# Nanobody variants against the pilus assembly protein PilM

Target, pilus assembly protein PilM from an Acidobacteriota bacterium: MSEPASPPMGRLDAVDVGSKKLTVQTEFFSRPTWRIETKIYLGGALKKVYTEDLAATPEPELQRRVDSFHQEKMDEIVSGLRRLSQ

Starting nanobody, numbered sequentially along the chain: EVQLVESGGGLVQPGRSLTLSCAASGFSDDPELDGWYRQAPGKQRELVAAIMFGITSYADSVKGRFTISRDNAKNSIYLQMNSLRPEDTALYYCARILFGRGRSRGVWGQGTQVTVSS

Computed backbone of the complex, before any changes:
Amino acid sequence: MSEPASPPMGRLDAVDVGSKKLTVQTEFFSRPTWRIETKIYLGGALKKVYTEDLAATPEPELQRRVDSFHQEKMDEIVSGLRRLSQ
Amino acid sequence: EVQLVESGGGLVQPGRSLTLSCAASGFSDDPELDGWYRQAPGKQRELVAAIMFGITSYADSVKGRFTISRDNAKNSIYLQMNSLRPEDTALYYCARILFGRGRSRGVWGQGTQVTVSS
């Protein structure tokens, strides 16, 4: 797919887990198709990649989709960390 | 068609060890959060040990005695139980929490009985 006129900005957040950081990085990619990738790192090591397809998404909605997908993963991770601390 | 199947339970004397295994099948993605839970008769189900992205956590009653691990190549989750006590007697089952769009989904095994008695 072609590059959007105004590509959405990504998100980066981290949560401290003891002496390490759990990092959540969300980026938009236009090729081969419009999509979001959210990468989870622990102590700099990649642990998981989530992908969401945005090929059918109107260009004005791209930033909102990036932000909401990122926040969904943040919420799921925070919930998981709370389960671990019980 | 996802499935978790526990094995390794049994009757053991106090102070002995057991290893529980949980075989995972039918899952298409790498796991997020796996845990071992237990329920003794007349008691509420409790989380024993959990693992997420290599981060582990344990109930206070089992810290230093139990160890959770995960082998993604074998699609298996393990619970090493050392220094077993009568109060560890319970039905042990594994659970996997799958992340989803706005909602996590839990998958449970049927359980394996551990009985610690002299």
């Amino acid at each position: 797919m072609s590059e959007p006129a105004s590509p959405p900005m990504g998100r980066l957040d981290a949560v401290d887990v003891g002496s390490k950081k759990l990092t959540v990085q969300t980026e938009f990619f236009s090729r081969p198709t419009w999509r979001i990738e959210t990468k989870i790192y622990l102590g700099g090591a990649l642990k998981k990649v989530y992908t969401e397809d945005l090929a059918a998404t109107p260009e004005p909605e791209l930033q909102r989709r990036v932000d909401s997908f990122h926040q969904e993963k943040m919420d799921e991770i925070v919930s998981g960390l709370r389960r671990l601390s019980q | 068609e996802v499935q978790l199947v526990e094995s390794g339970g049994g009757l053991v004397q106090p102070g002995r060890s057991l290893t529980l295994s949980c075989a995972a099948s039918g899952f298409s993605d790498d796991p997020e959060l796996d845990g071992w839970y237990r329920q003794a008769p007349g008691k509420q189900r409790e989380l024993v040990a959990a693992i997420m992205f290599g981060i582990t956590s344990y109930a206070d009653s089992v810290k230093g005695r139990f160890t959770i691990s995960r082998d993604n190549a074998k699609n298996s989750i393990y619970l090493q139980m050392n220094s077993l006590r009568p109060e560890d007697t319970a039905l042990y089952y594994c659970a996997r929490i799958l992340f989803g769009r706005g909602r996590s989904r839990g998958v449970w095994g049927q359980g394996t009985q551990v009985t610690v008695s002299s």

Every structure and binding outcome here was computed, and nothing was measured.

1. The first change was I55→E, in CDR2 of the binder, where isoleucine lay against the target's hydrophobic V17, L22, L42 and L84. The predicted effect was neutral for binding, and the starting design remained the incumbent. The pose shifted, and the glutamate kept contact with target L42 while forming salt bridges to target K20 and K47. Pairing with these lysines may have offset the lost hydrophobic packing.

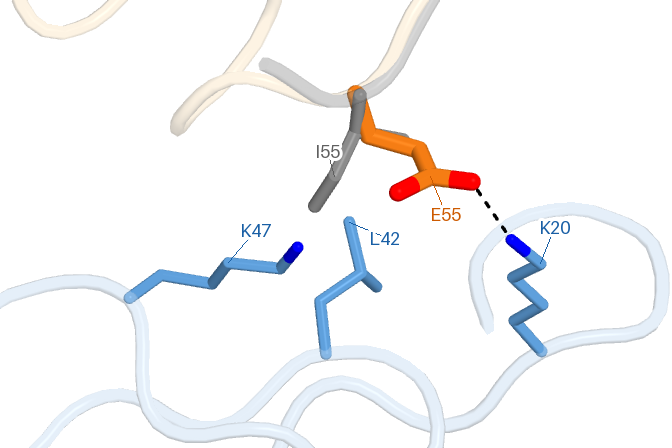
I55→E beside target K20, L42 and K47, with the old binder laid onto the new pose, the old side chain gray, the new one orange and target residues blue. Only one of the repeated predictions is pictured each time, with dashes for its possible hydrogen bonds; some don't hold up in repeat predictions, and the text doesn't count them.

2. I55→F/F99→N replaced the same isoleucine along with a CDR3 phenylalanine that rested on target E76. The variant's predicted engagement with the target faded, and it was set aside. F55 reached target V17, L42 and L81, but the small, polar N99 only grazed the target helix, and binder D30 and E32 lost their hydrogen bonds to target K48 and Y50. Losing the ring at 99 may have unsettled CDR1, although the two changes could not be separated.

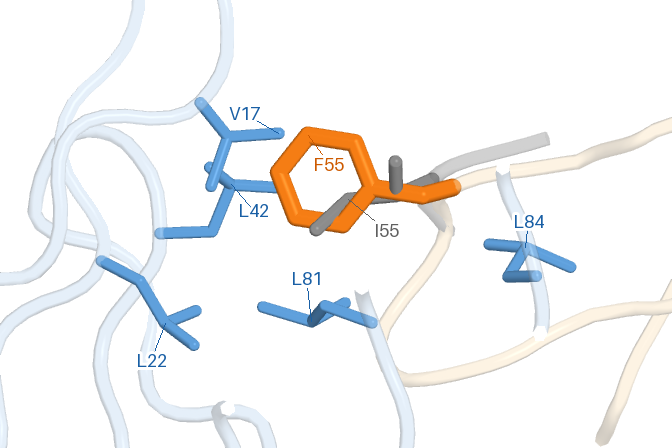
I55→F among target V17, L22, L42, L81 and L84.

3. L33→V/S104→V altered a CDR1 leucine that touched target G80 and R83 and a CDR3 serine with no lasting contact. Predicted binding went up, and the variant became the incumbent. V33 met target L84, as did binder L47 and A50, while V104 lay along target E76, S79 and R83. Binder I55 and S57 gave up their contacts with target L84. Broader packing along the helix probably outweighed those losses, but neither valine could be credited alone.

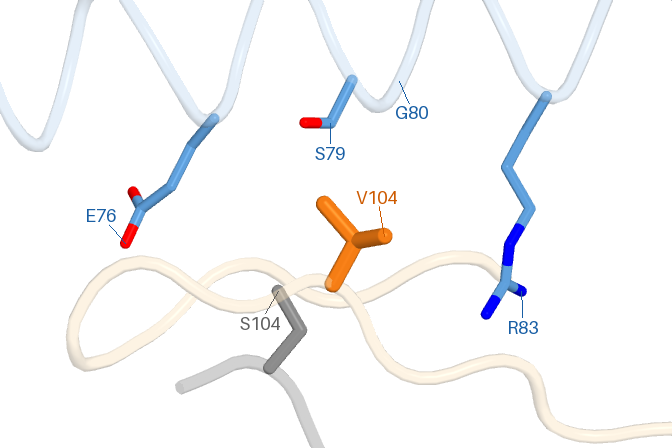
S104→V beside target E76, S79, G80 and R83.

4. In I55→L/G100→R, the isoleucine had been touching target V17, K20, L22 and L42, and the CDR3 glycine had made a backbone hydrogen bond to target E76. As a result of the pair, computed affinity decreased, and the incumbent stood. R100 kept the bond, whereas L55 reached only target V17 and K20. Leucine's different branching may have fitted this patch less well, or the loop may have missed glycine's flexibility.

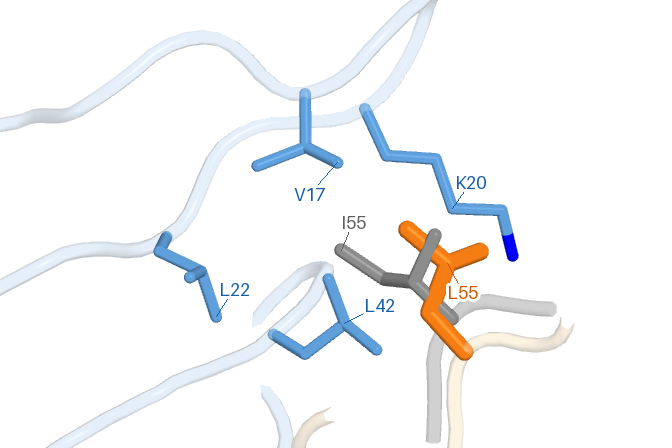
I55→L with target V17, K20, L22 and L42.

5. D30→L replaced a CDR1 aspartate that made a backbone hydrogen bond to target K48. The modelled effect was unfavorable for binding, so aspartate stayed. Leucine preserved the bond, and the contacts did not explain the loss. One possibility was that a negative charge near the lysine helped even without a direct salt bridge.

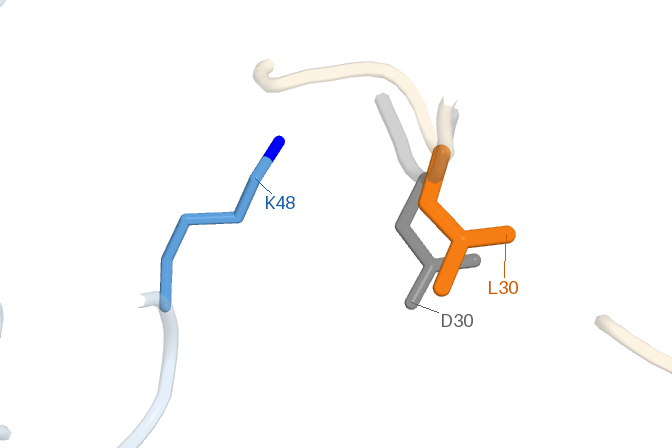
D30→L next to target K48.

6. F99→L exchanged the CDR3 ring that now lay against target E76 and I77. Predicted engagement faded sharply, and the change was dropped. Leucine touched the same two residues, and binder R103 gained a backbone hydrogen bond to target E76, but binder F53 and V104 lost target K47 and S79, respectively. These modest shifts hardly accounted for so large a fall. A broad, flat ring probably covered the helix in a way that a branched side chain could not.

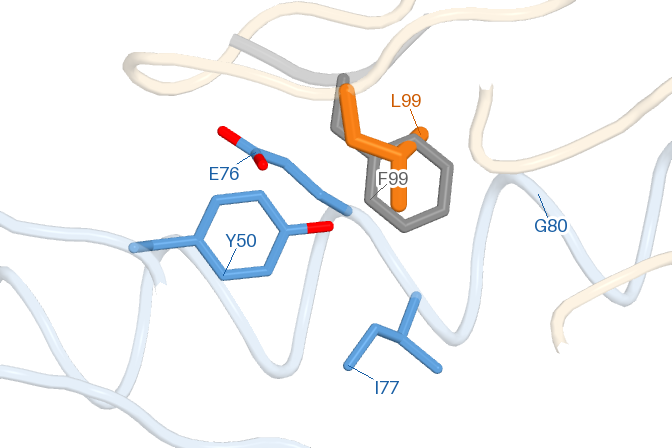
F99→L among target Y50, E76, I77 and G80.

7. A50→V/F99→K/R101→A changed that phenylalanine, a CDR2 alanine touching target L84, and a CDR3 arginine with a backbone hydrogen bond to target E76. Expected binding went far down, and the incumbent was kept. The variant could not be placed reliably on the target, so its contacts were unknown. Lysine might have seemed a natural partner for target E76, but it probably could not replace the ring's packing. The other changes may also have contributed.

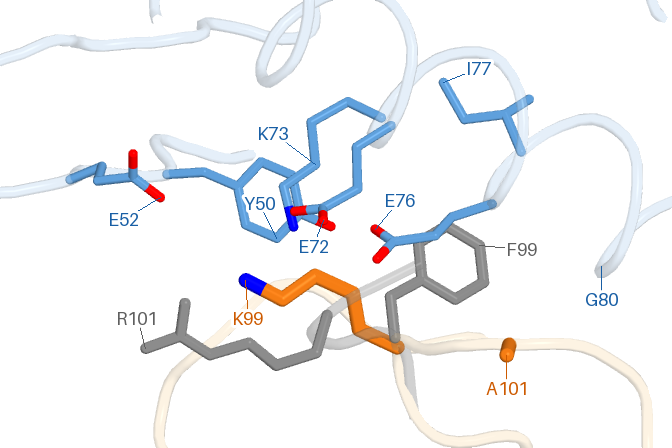
F99→K and R101→A laid onto the earlier design's pose, near target Y50, E72, K73, E76 and I77.

8. E32→W/F53→V/R101→N involved all three binding loops. Binder E32 had formed a salt bridge with target K48 and a hydrogen bond to target Y50, F53 had nestled among target L22, I40, K47 and K48, and R101 had bonded to target E76. As a result of these changes, predicted affinity decreased greatly, and none was retained. No dependable pose emerged. Removing a charge pair and an aromatic ring together plausibly cost the binder its hold on the target's strands.

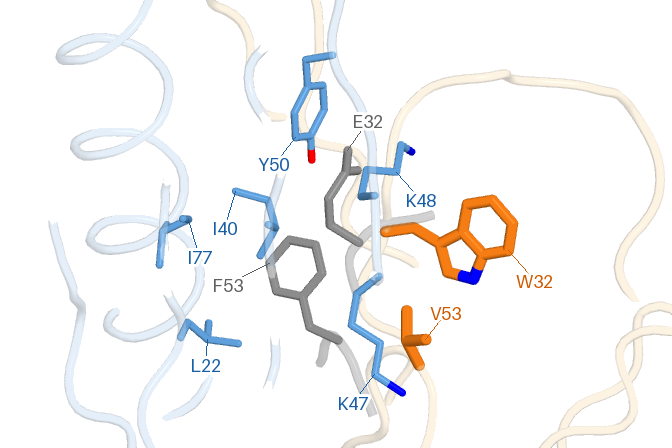
F53→V and E32→W laid onto the earlier design's pose, with target L22, I40, K47, K48, Y50 and I77.

9. I55→W replaced the CDR2 isoleucine lying against target V17, K20, L22 and L42. The predicted effect was favorable for binding, and tryptophan was carried forward. W55 packed against target V17, L42 and L81 and made a hydrogen bond to the backbone of V17. Binder F53 also gained target I77, and binder I97 gained target L84. The indole probably suited this site because it offers both a wide hydrophobic face and an NH donor.

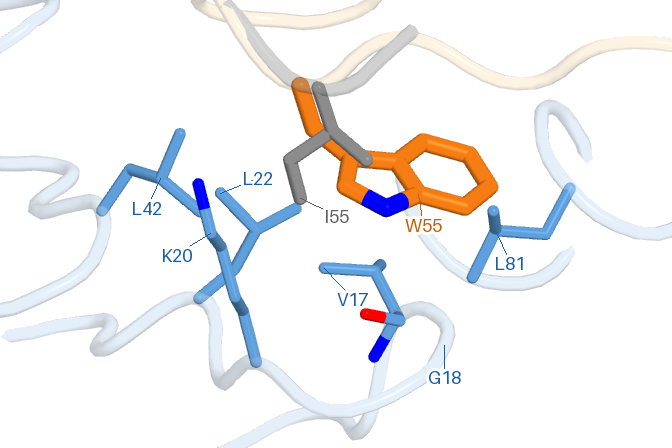
I55→W among target V17, G18, K20, L22, L42 and L81.

10. R101→V/R103→H/G106→W lay wholly in CDR3. R101 had its backbone bond to target E76, while R103 and G106 only brushed target E76 and R83, respectively. Modelled engagement faded steeply, leaving the incumbent in place. With no trustworthy pose, the cause stayed uncertain. Removing two positive charges near an acidic stretch of helix may have mattered, as may crowding from the tryptophan.

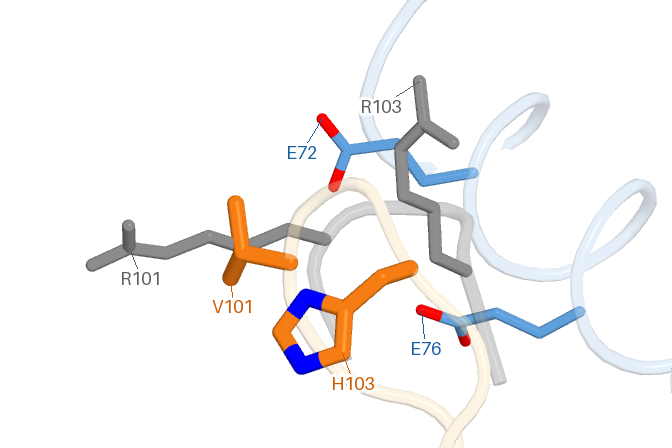
R101→V and R103→H laid onto the earlier design's pose, beside target E72 and E76.

11. W55→L replaced the indole that bonded to target V17 and also touched target L42 and L81. Computed binding went down a long way, and tryptophan stayed. Leucine still reached target V17 and L42 but lacked the hydrogen bond and the L81 contact. Binder V33 and I97 also lost target L84, although M52 picked it up. This single change suggested that hydrophobicity alone did not supply what tryptophan did.

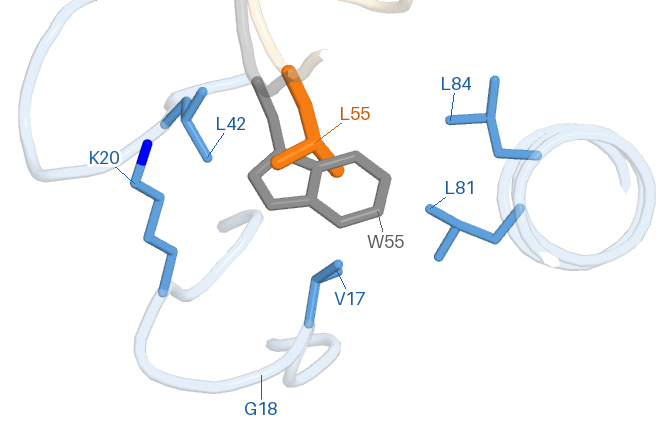
W55→L with target V17, G18, K20, L42, L81 and L84.

12. S57→K/R101→G/G106→S changed a CDR2 serine that now had no stable contact, the arginine bonded to target E76, and the glycine skimming target R83. As a result of the three, predicted affinity increased, and this became the incumbent. K57 made a hydrogen bond to the backbone of target L84, S106 made one to target R83, and G101 kept the backbone bond to target E76. Binder V104 packed against target R83, while I97 lost target L84. The two added bonds were a plausible source of the gain, though no change was isolated.

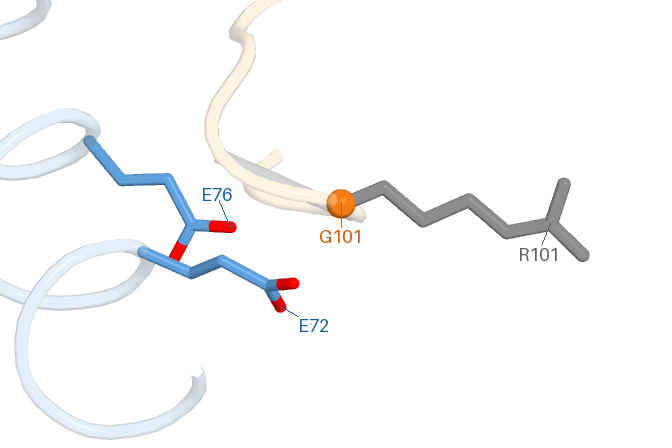
R101→G beside target E72 and E76.

13. E32→Y/W55→L/K57→R replaced the glutamate paired with target K48 and Y50, the tryptophan on target V17, L42 and L81, and the lysine bonded to target L84. The expected effect was unfavorable for binding, and the incumbent held. In a shifted pose, Y32 scarcely reached target K48, L55 lacked the bond to target V17, and R57 bonded to the backbone of target Q86 instead of L84. That new bond apparently could not make up for the missing salt bridge and indole.

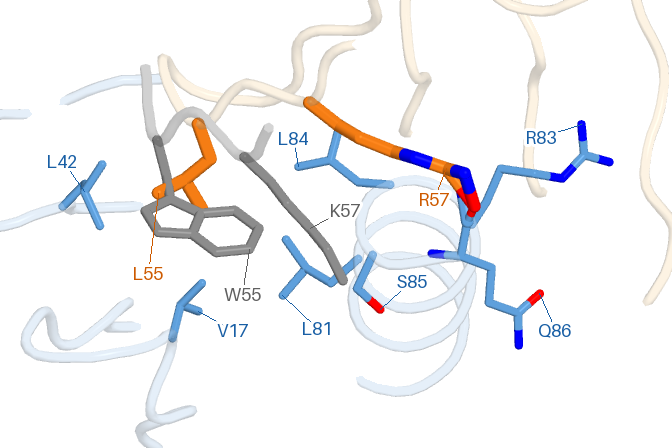
W55→L and K57→R with target V17, L42, L81, L84 and Q86.

14. W55→Y/G100→R/S106→Y altered three binder residues that were hydrogen bonded to target V17, E76 and R83, respectively. Predicted engagement faded, so the changes were discarded. All three bonds disappeared: Y55 packed against target V17 and L42 without reaching L81, R100 made only glancing contact with target E76, and Y106 leaned on target R83. Tyrosine evidently did not reproduce the indole's geometry, although its share of the loss was unknown.

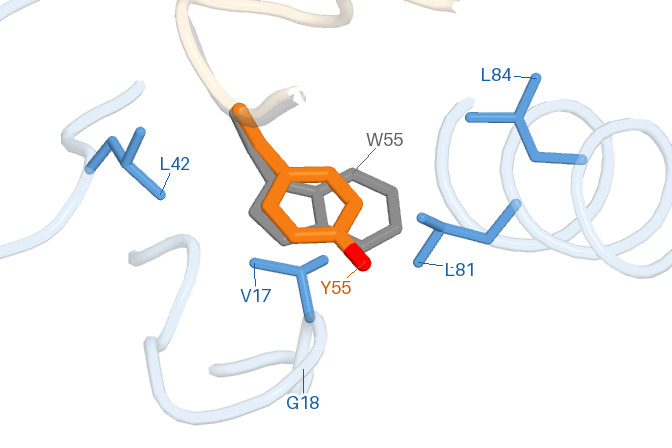
W55→Y among target V17, G18, L42, L81 and L84.

15. W55→I/G100→S put isoleucine back in place of the tryptophan on target V17, L42 and L81, and replaced the glycine bonded to target E76. Modelled binding went down, and the incumbent remained. S100 kept the backbone bond, while I55 touched target V17, K20, L22 and L42. Losing the indole's hydrogen bond and its reach to target L81 was the likelier cause, in agreement with trial 9.

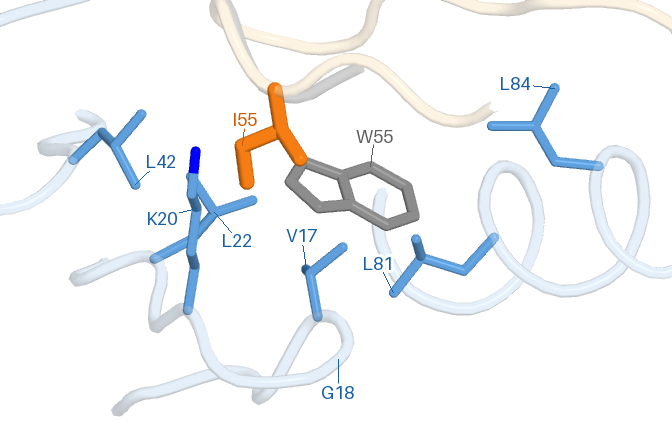
W55→I with target V17, K20, L22, L42, L81 and L84.

16. F99→L/V104→L changed two CDR3 residues on the target helix, the first against E76 and I77 and the second against E76, S79 and R83. As a result, computed affinity decreased markedly, and neither change was kept. L99 touched target E76 and G80, and L104 hardly met the helix. Binder E32 lost its salt bridge and hydrogen bond, although binder D29 paired with target K48. Since F99→L alone had been very costly, it may have explained much of this fall.

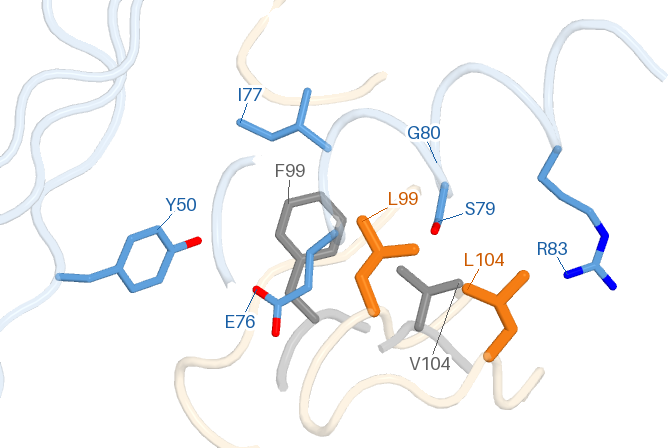
F99→L and V104→L beside target E76, I77, S79, G80 and R83.

17. G101→Y placed a large ring at a CDR3 position whose backbone bonded to target E76. The predicted effect was neutral for binding, and glycine was retained. Tyrosine kept the bond and added no contact. Arginine, glycine and tyrosine had now all made this interaction, which suggested that the main chain mattered more here than the side chain.

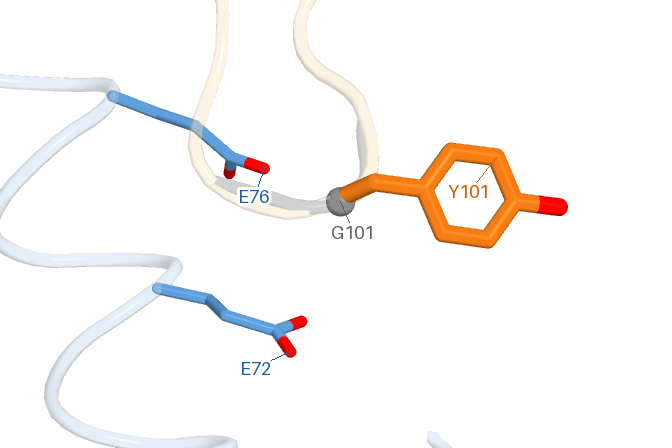
G101→Y next to target E72 and E76.

18. D29→E lengthened an acidic CDR1 residue that only just reached target K48. Expected engagement remained steady, and the incumbent was unchanged. E29 made no persistent contact, while Y37 in the binder's framework gained a hydrogen bond to the backbone of target R83. Position 29 probably lay too far toward the rim for this conservative change to matter.

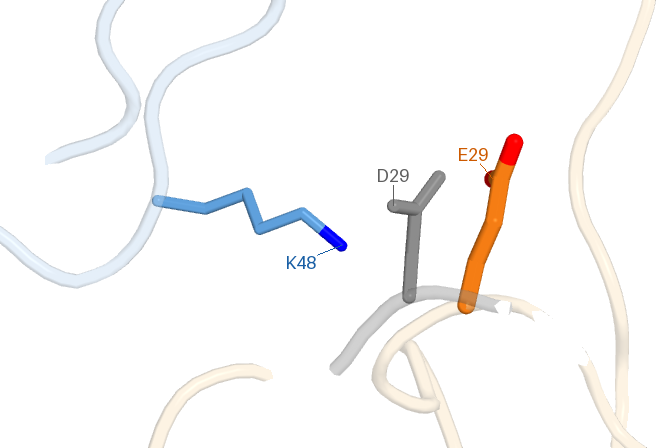
D29→E near target K48.

The best design overall came from trial 12 and carried L33→V/I55→W/S57→K/R101→G/S104→V/G106→S. It was predicted to bind far better than the start, and its interface was modelled with confidence.

Final nanobody: EVQLVESGGGLVQPGRSLTLSCAASGFSDDPEVDGWYRQAPGKQRELVAAIMFGWTKYADSVKGRFTISRDNAKNSIYLQMNSLRPEDTALYYCARILFGGGRVRSVWGQGTQVTVSS

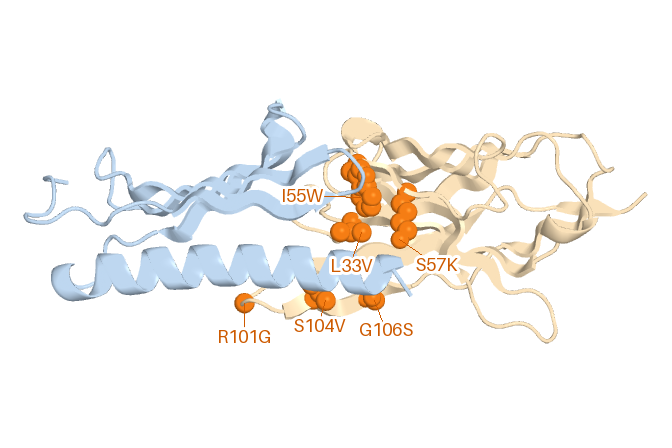
The whole final complex, with the target pale blue, the binder pale orange and side chains that differ from the start shown as orange spheres.

The predictions favored a binder that covered both the target's strands and the neighboring helix, with aromatic side chains at the main packing sites. The clearest preferences were tryptophan at binder position 55, spanning target V17, L42 and L81 while bonding to the V17 backbone, and phenylalanine at 99, against target E76 and I77. Binder M52 and F53 supplied further nonpolar packing across strands and helix, although neither was changed alone.

Along the helix, the favored design gathered nonpolar V33, L47 and A50 around target L84 and set I97 and V104 against target R83, with hydrogen bonds from K57 and S106 to those two target residues. The backbone of binder positions 100 to 102 held target E76, and position 101 accepted either glycine or tyrosine. Near target K48 and Y50, the predictions favored acidic side chains at binder positions 30 and 32.

The changes most clearly to avoid were leucines at binder positions 30, 55 and 99, each of which lowered predicted binding by itself. Aromatic residues at 32 or 106, valine at 53 and arginine at 100 also appeared only in variants predicted to bind less well, but always alongside other changes, so the case against them was weaker.